Nanobody design against a Clostridium helix-turn-helix protein

The binder covered a surface made of helices and a short loop, where a tyrosine and several aliphatic side chains lay among serines, lysines and arginines. The target was a helix-turn-helix domain-containing protein from Clostridium, possibly just one domain of it, and the binder was a nanobody (VHH). All structures and binding effects here were predicted by computation, not measured in a laboratory.

Target sequence: MSRKSKVSTEIKVQAVEDYLRGIKSLSEISNELNIYKSAISAWVRKYKTFGKEGLLNKGYNISYSAQLKTQ

Starting nanobody: QVQLVESGGGLVQAEGSLRLSCLVSGDSFSINDLGWYRQAPGKQREFVARIMSDGFTIYADSVRGRFTISKDNSKKTLYLQMGSLQPEDTAVYYCRLDSRRSYWGQGTQVTVSS

In silico complex, binder last:
């Protein structure tokens, strides 16, 4: 297993969608990607909350200027 | 050693309800994902519902709104409340615990008559 390698958004999305459809378990994804189950669980929560954009790597610039109004 | 024992299956008329239980022995219940799957004769096993360790739930589209997954950590028991049952819900239902590997129960038969 390489050190904490950055996982691409595309791989995160596929893994989360496989998990949500019941195709793969957290253990299977963890073994395939060499990523802790806790990290994958966090991806699932982000995906359910924010969609695919919740899985972007931190280089993504989230535009808060497009939301000038308070919620 | 992890063992899973399902119960609560049976014969029920369409539009009826059943509650399945899965008793899990061992120490890993509260920290792992738990789920229900089902297999009708001649078909592949399919996902039904899952509850994550923190209580977040996930459902297959075919059961959303009719089935509710829940758990009781103190009793180490996973539940599936099945409502509005239809003949196509007829299957053997299996519980699953996802730890270092997946553990499965032996299954409980649910039969829905029209």
């Amino acid at each position: 297993m390489s050190r904490k390698s950055k996982v691409s958004t595309e791989i995160k999305v596929q893994a989360v969608e496989d998990y949500l459809r019941g195709i793969k378990s957290l253990s299977e994804i963890s073994n395939e990607l060499n990523i802790y189950k806790s990290a994958i669980s966090a991806w699932v929560r982000k995906y359910k909350t924010f969609g695919k954009e919740g899985l972007l790597n931190k280089g993504y610039n989230i535009s808060y200027s497009a939301q000038l109004k308070t919620q | 050693q992890v063992q899973l024992v399902e119960s609560g299956g049976g014969l029920v008329q369409a539009e009826g309800s059943l509650r399945l239980s899965c008793l899990v022995s061992g120490d890993s219940f509260s920290i792992n994902d738990l789920g229900w799957y089902r297999q009708a004769p001649g078909k592949q096993r399919e996902f039904v519902a899952r509850i994550m360790s923190d209580g977040f739930t996930i459902y297959a589209d075919s059961v959303r709104g009719r089935f509710t997954i829940s758990k009781d950590n103190s009793k180490k028991t996973l539940y599936l409340q099945m409502g509005s049952l239809q003949p196509e819900d007829t299957a053997v239902y299996y519980c699953r615990l996802d730890s270092r590997r997946s553990y499965w129960g032996q299954g409980t038969q649910v039969t829905v008559s029209s």

Residues are numbered sequentially along each chain, not by an antibody scheme. Every mutation was made in the binder, on top of the best design so far, called the working design.

With D54N in CDR2, the binder was predicted to underperform the working design. D54 had formed a salt bridge with target R45, and the mutant could not be placed reliably on the target. Asparagine keeps the size of aspartate but loses its charge, which suggested that the charge mattered.

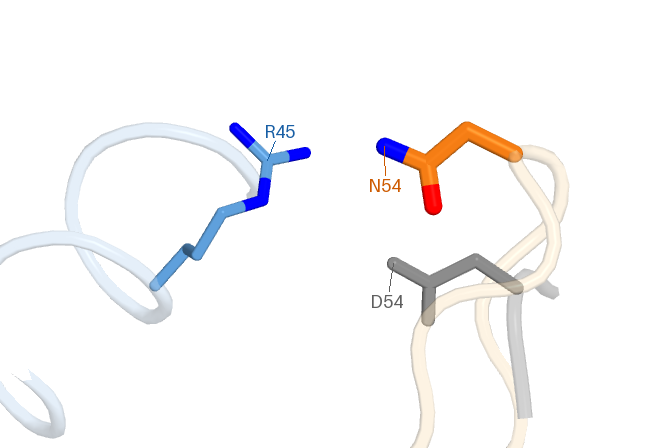
D54N near target R45, with the old side chain in gray, the new one in orange and the target in blue. Throughout, dashed lines are the polar contacts of just the one model drawn; the text counts only contacts that most of the models share.

Carrying M52K in CDR2, the modelled complex appeared less stable. M52 had rested against target Y19, S41 and V44, whereas the lysine version had no dependable placement. A positive charge probably suited this partly nonpolar patch poorly.

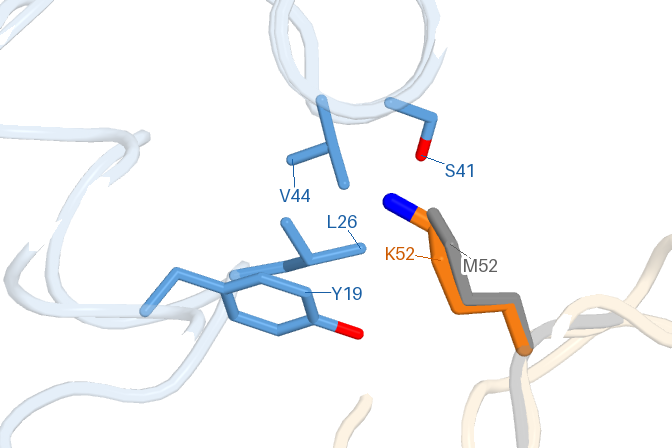
M52K laid onto the earlier pose, with target Y19, L26, S41 and V44.

With N32V in CDR1 and D54E and F56Q in CDR2, the target was expected to be held more weakly. N32 had grazed target K37, D54 had paired with target R45, and F56 had leaned on target K48. The new binding mode was uncertain. Glutamate's extra length may have upset the salt bridge, but the three effects could not be separated.

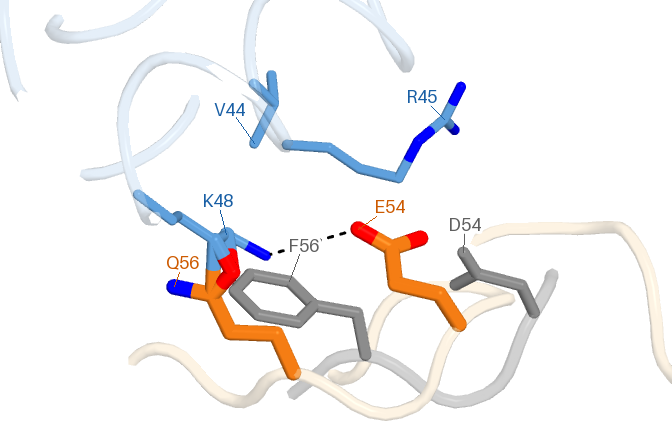
F56Q and D54E beside target V44, R45 and K48.

With S28T in place, the binder was predicted to roughly match the working design. Neither side chain at this CDR1 position made lasting contact with the target, so the added methyl presumably had little to affect. The starting nanobody remained the working design.

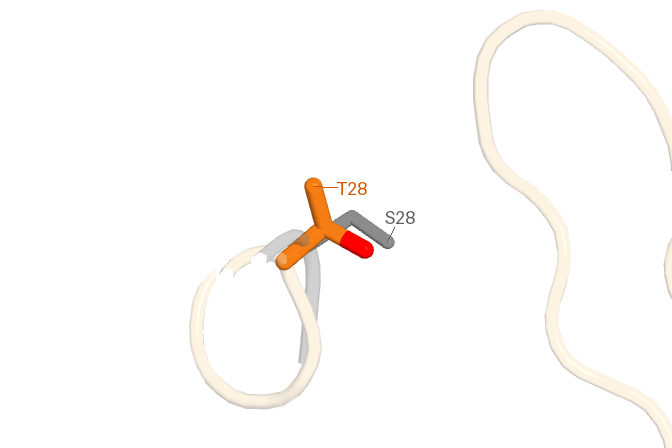
S28T, with no target residue close enough to be drawn.

Carrying D33S and L34M in CDR1 and R50D in CDR2, the modelled complex appeared far more stable, and this became the working design. S33 kept the hydrogen bond that D33 had made to target Y19 but gave up contact with target L26. R50 had lain against target Y19 and bonded to its backbone; D50 also lay against that tyrosine and hydrogen-bonded to it. Position 34 had no steady contact before or after.

The binder also shifted. Its framework Y37 gained a hydrogen bond to the backbone of target L20 and contacts with target L20 and R21, while binder F47 left target R21 and G22, and binder M52 left target Y19. Replacing a long cation with a short acid may have let the nanobody settle better on this basic surface, though no one mutation could be credited.

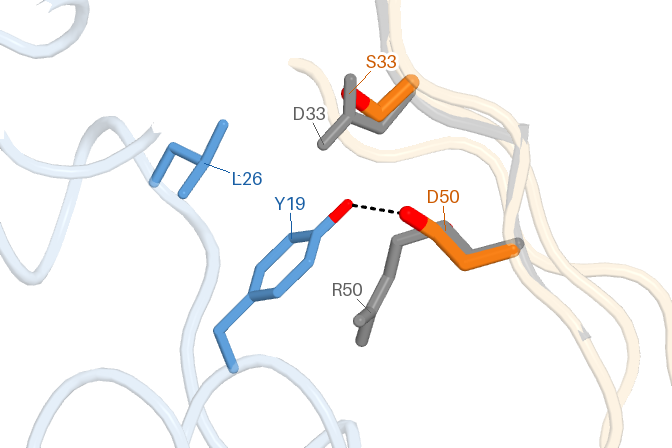
R50D and D33S near target Y19 and L26, with the old binder laid onto the new pose.

With D50L and Y59N in CDR2 and D98T in CDR3, the predicted hold on the target was much weaker. D98 had touched target Y19 and S25 and hydrogen-bonded to the backbone of target L26, while Y59 had only brushed target K48. No clear pose emerged. Removing both acids around target Y19 was a plausible cause.

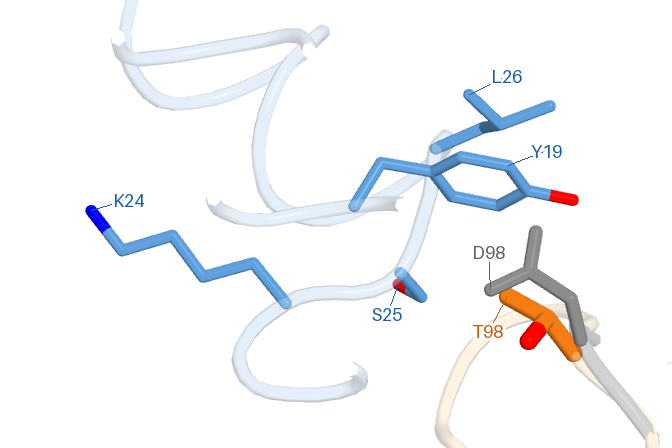
D98T laid onto the earlier pose, with target Y19, K24, S25 and L26.

With R96D, D98K and R100T in CDR3, the binder was predicted to fall far short of the working design. R96 had lain against target Y19 and G22 and bonded to the backbones of target Y19 and K24, and the main chain of R100 had bonded to target S25. The mutant's position was unresolved. Reversing the charges at 96 and 98 probably put the wrong groups against the target's backbone.

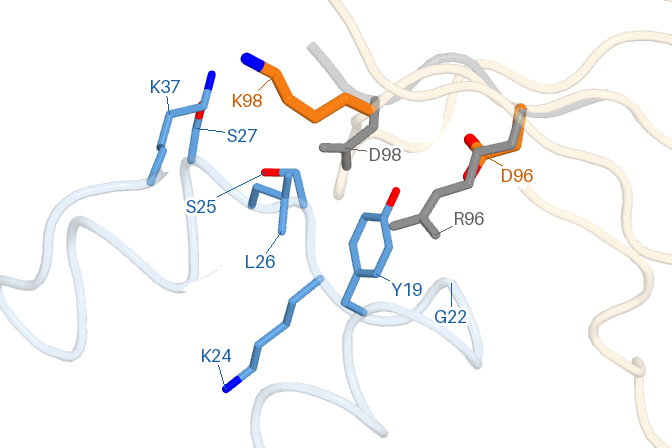
D98K and R96D laid onto the earlier pose, with target residues including Y19, K24 and L26.

Carrying D54A, R96S and R100Y, the computed complex looked much less stable, and its arrangement was unclear. Alanine could not form the salt bridge to target R45, and serine was probably too short to reach the backbone that R96 had bound. Either loss, or the new tyrosine, could have contributed.

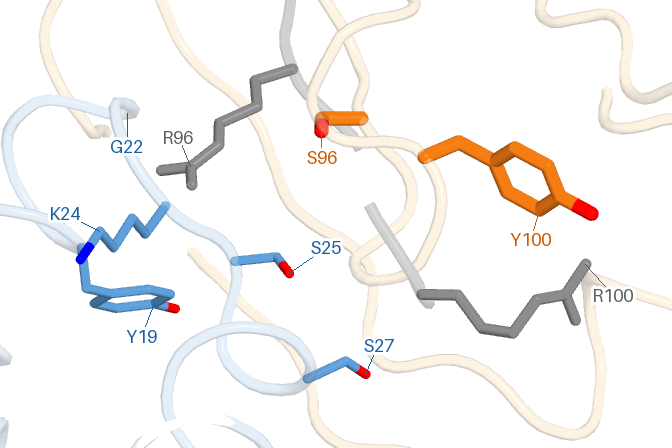
R96S and R100Y near target Y19, G22, K24, S25 and S27.

With D50Y, F56Y and D98N, the target was expected to be held far more weakly. F56, which now rested on target R45, gained only a hydroxyl, but both acids beside target Y19 were again removed. Crowding at 50 and lost charge were possible reasons, although no trustworthy pose was available to check them.

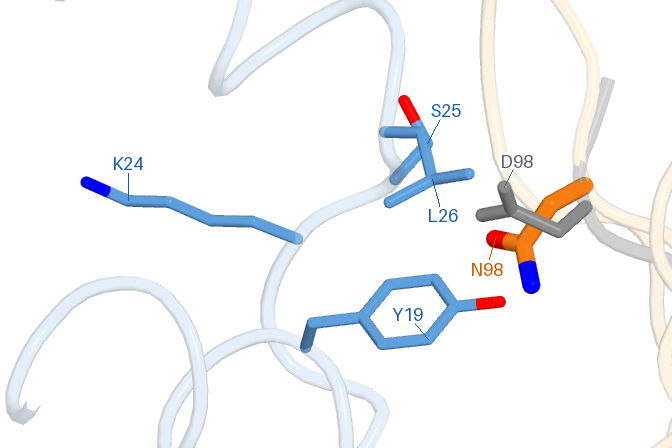
D98N beside target Y19, K24, S25 and L26.

With R96K, S99R and R100K in CDR3, the binder was predicted to be about level with the working design, which was kept. K96 lost the arginine's hydrogen bonds and only skimmed target Y19 and G22. However, R99 made main-chain bonds to target S25 and S27, which S99 had scarcely reached, K100 kept the main-chain bond to target S25, and binder D98 gained contact with target L26. These gains may have offset the loss.

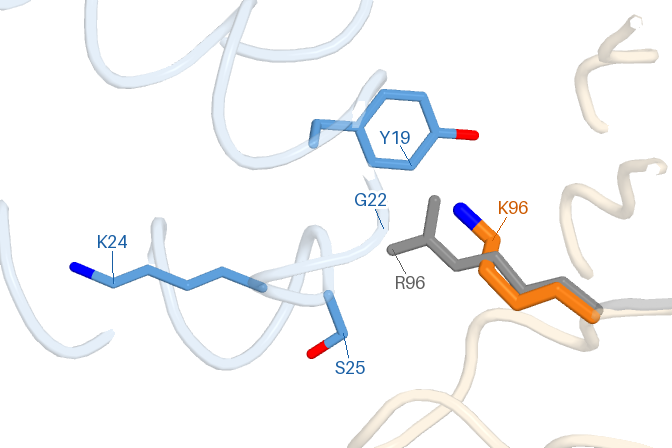
R96K near target Y19, G22, K24 and S25.

Carrying I58T in CDR2, the modelled complex appeared far less stable. Threonine stayed against target K48, as isoleucine had, and even added a hydrogen bond to it, while binder D50 stopped resting against target Y19. The contacts did not explain so large a drop, though the lost nonpolar bulk may have mattered.

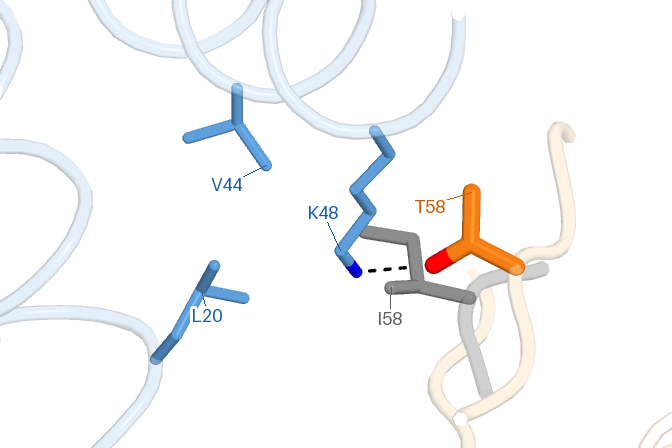
I58T beside target L20, V44 and K48.

With F56Q alone, the target was expected to be held about as tightly, and the working design stayed unchanged. Glutamine lay along target R45, as the ring had, and added a hydrogen bond. Binder I58 also reached target R45, and binder Y37 traded contact with target G22 for a bond to the backbone of target Y19. Position 56 apparently did not need to be aromatic.

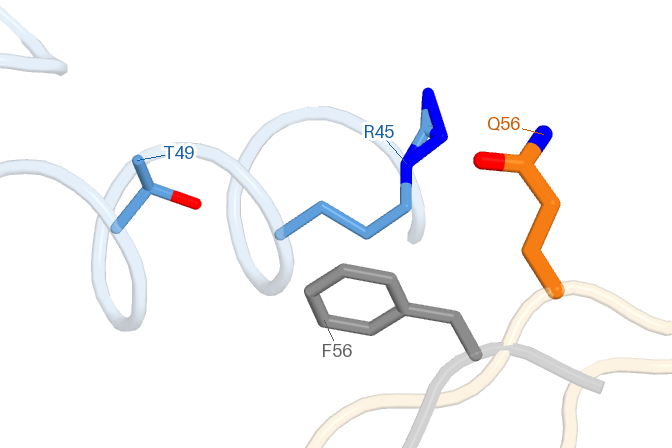
F56Q near target R45 and T49.

With D50R, D98L and R100D, the binder was predicted to underperform badly. It adopted a different pose, in which R50 bonded to the backbones of target Y19 and L20 and touched the latter. L98 merely brushed target G22, and D100 made no lasting contact. CDR3 had thus lost its bonds to target S25 and L26, a likely part of the cost.

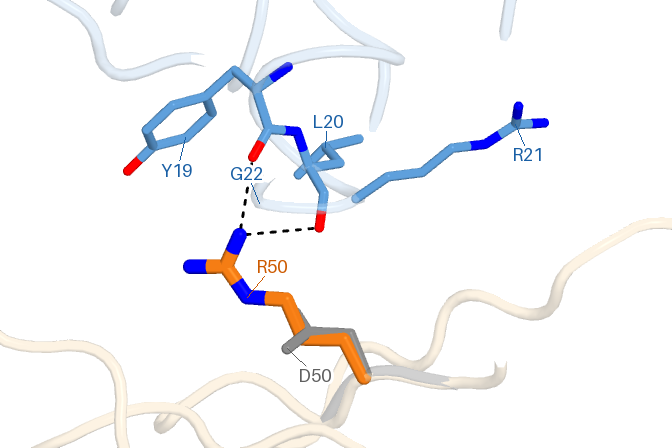
D50R with target Y19, L20, R21 and G22, the old binder laid onto the new pose.

Carrying R96W, the computed complex looked far less stable and had no well-defined pose. Lysine had been tolerated here alongside other mutations, so the trouble was probably tryptophan's rigid bulk or lack of charge beside target Y19 and G22, more than the lost hydrogen bonds alone.

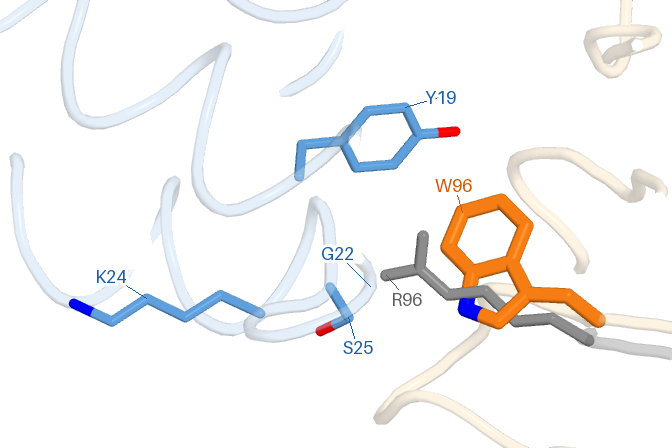
R96W beside target Y19, G22, K24 and S25.

With M52Y, D98F and R101G, the predicted hold was much weaker, and the binder's placement was doubtful. M52 had touched target S41 and V44, while R101 in CDR3 had only grazed target S25 and E28. Phenylalanine could not replace the side-chain hydrogen bond of D98, but the other mutations may have shared the blame.

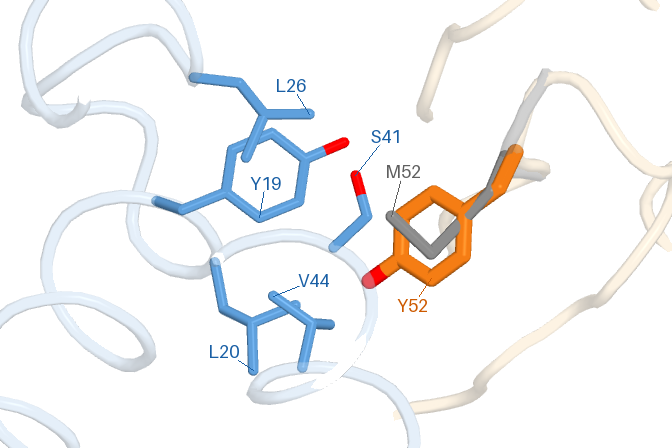
M52Y laid onto the earlier pose, with target Y19, L20, L26, S41 and V44.

With M52F in place, the binder was predicted to outbind the working design, and it took over that role. The ring kept methionine's contacts with target S41 and V44 and also reached target R45. Binder N32 gained hydrogen bonds to target S27 and K37 and contact with target L26, while binder Y37 left target R21. A broader nonpolar side chain seemed to fill this patch better and may have helped seat CDR1.

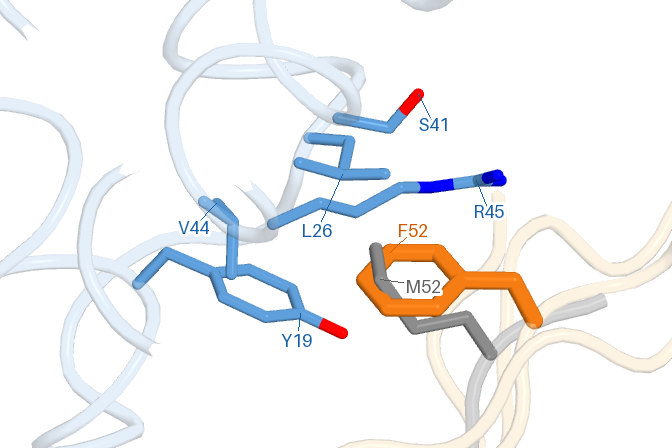
M52F among target Y19, L26, S41, V44 and R45.

Carrying F56R, Y59E and S102Y, the modelled complex appeared far less stable, with no reliable geometry. Arginine at 56 could have repelled target R45. Y59 had been barely within reach of target K48, as had S102 in CDR3 of target K24 and S25, where a tyrosine might have crowded the loop.

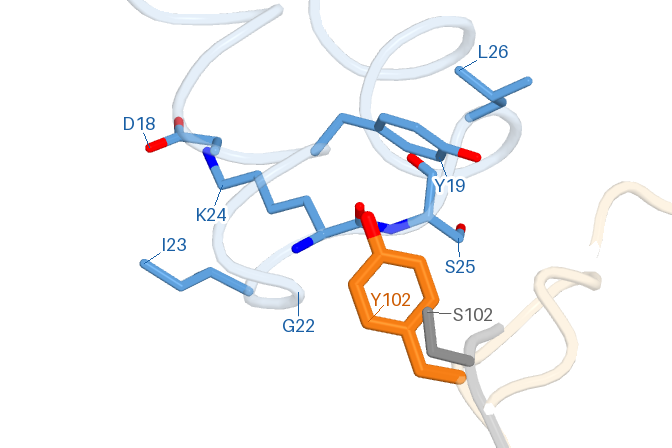
S102Y laid onto the earlier pose, with target residues including G22, K24 and S25.

With S33D, a return to the starting residue, the target was expected to be held more weakly. The hydrogen bond to target Y19 disappeared, leaving only glancing contact with it and target L26. Neighbouring binder N32 lost its links to target L26, S27 and K37. In this setting a small neutral hydroxyl seemed to fit better than another acid.

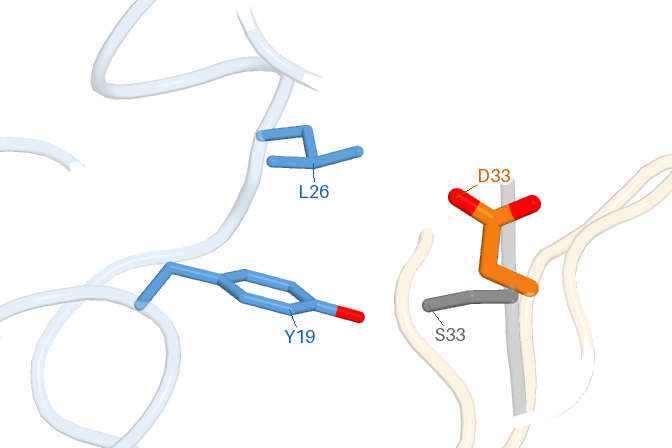
S33D near target Y19 and L26.

With D50W, D98Y and S102T, the binder was predicted to perform far worse. It moved to a different site, with W50 against target E10, Y98 against target I11 and Q14 and bonded to target K24, and T102 out of steady contact. The two large rings probably could not fit where the aspartates had met target Y19.

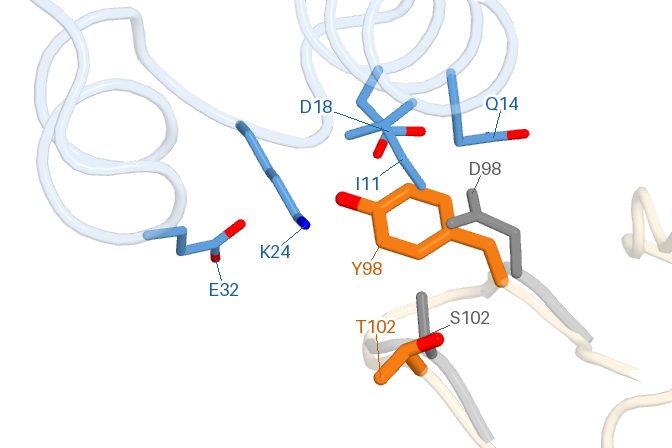
D98Y and S102T with target I11, Q14, D18, K24 and E32, the old binder laid onto the new pose.

The best design overall carried D33S, L34M, R50D and M52F. It was predicted to bind far better than the start, with a confidently modelled interface.

Final nanobody: QVQLVESGGGLVQAEGSLRLSCLVSGDSFSINSMGWYRQAPGKQREFVADIFSDGFTIYADSVRGRFTISKDNSKKTLYLQMGSLQPEDTAVYYCRLDSRRSYWGQGTQVTVSS

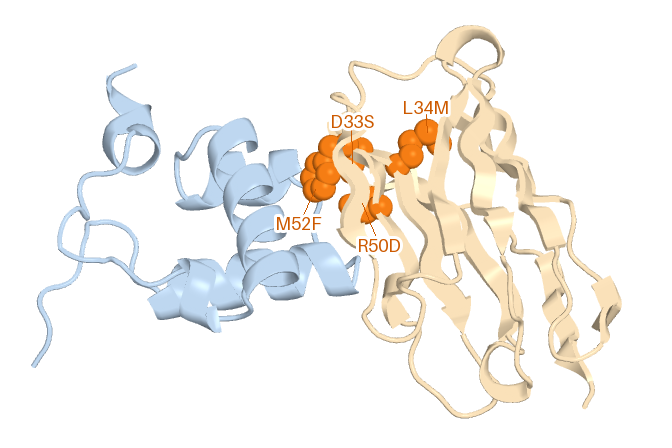
The final complex, with the target in pale blue, the binder in pale orange and the side chains that differ from the start as orange spheres.

The predictions favored a binder built around target Y19, with serine at 33 and aspartate at 50 hydrogen-bonding to it and binder Y37 and R96 bonding to the nearby backbone. Position 96 seemed to need a long, flexible cation. D98 and the CDR3 main chain held target S25 to S27, and binder N32 bridged target S27 and K37. Along the helix from target S41 to K48, the predictions favored phenylalanine at 52, aspartate at 54 opposite target R45, and isoleucine at 58, while 56 accepted phenylalanine or glutamine.

The single mutations to avoid were aspartate at 33, lysine at 52, asparagine at 54, threonine at 58 and tryptophan at 96. Every design that replaced D50 or D98 was also predicted to bind far worse, so the predictions favored keeping both short acids, although neither was ever changed alone.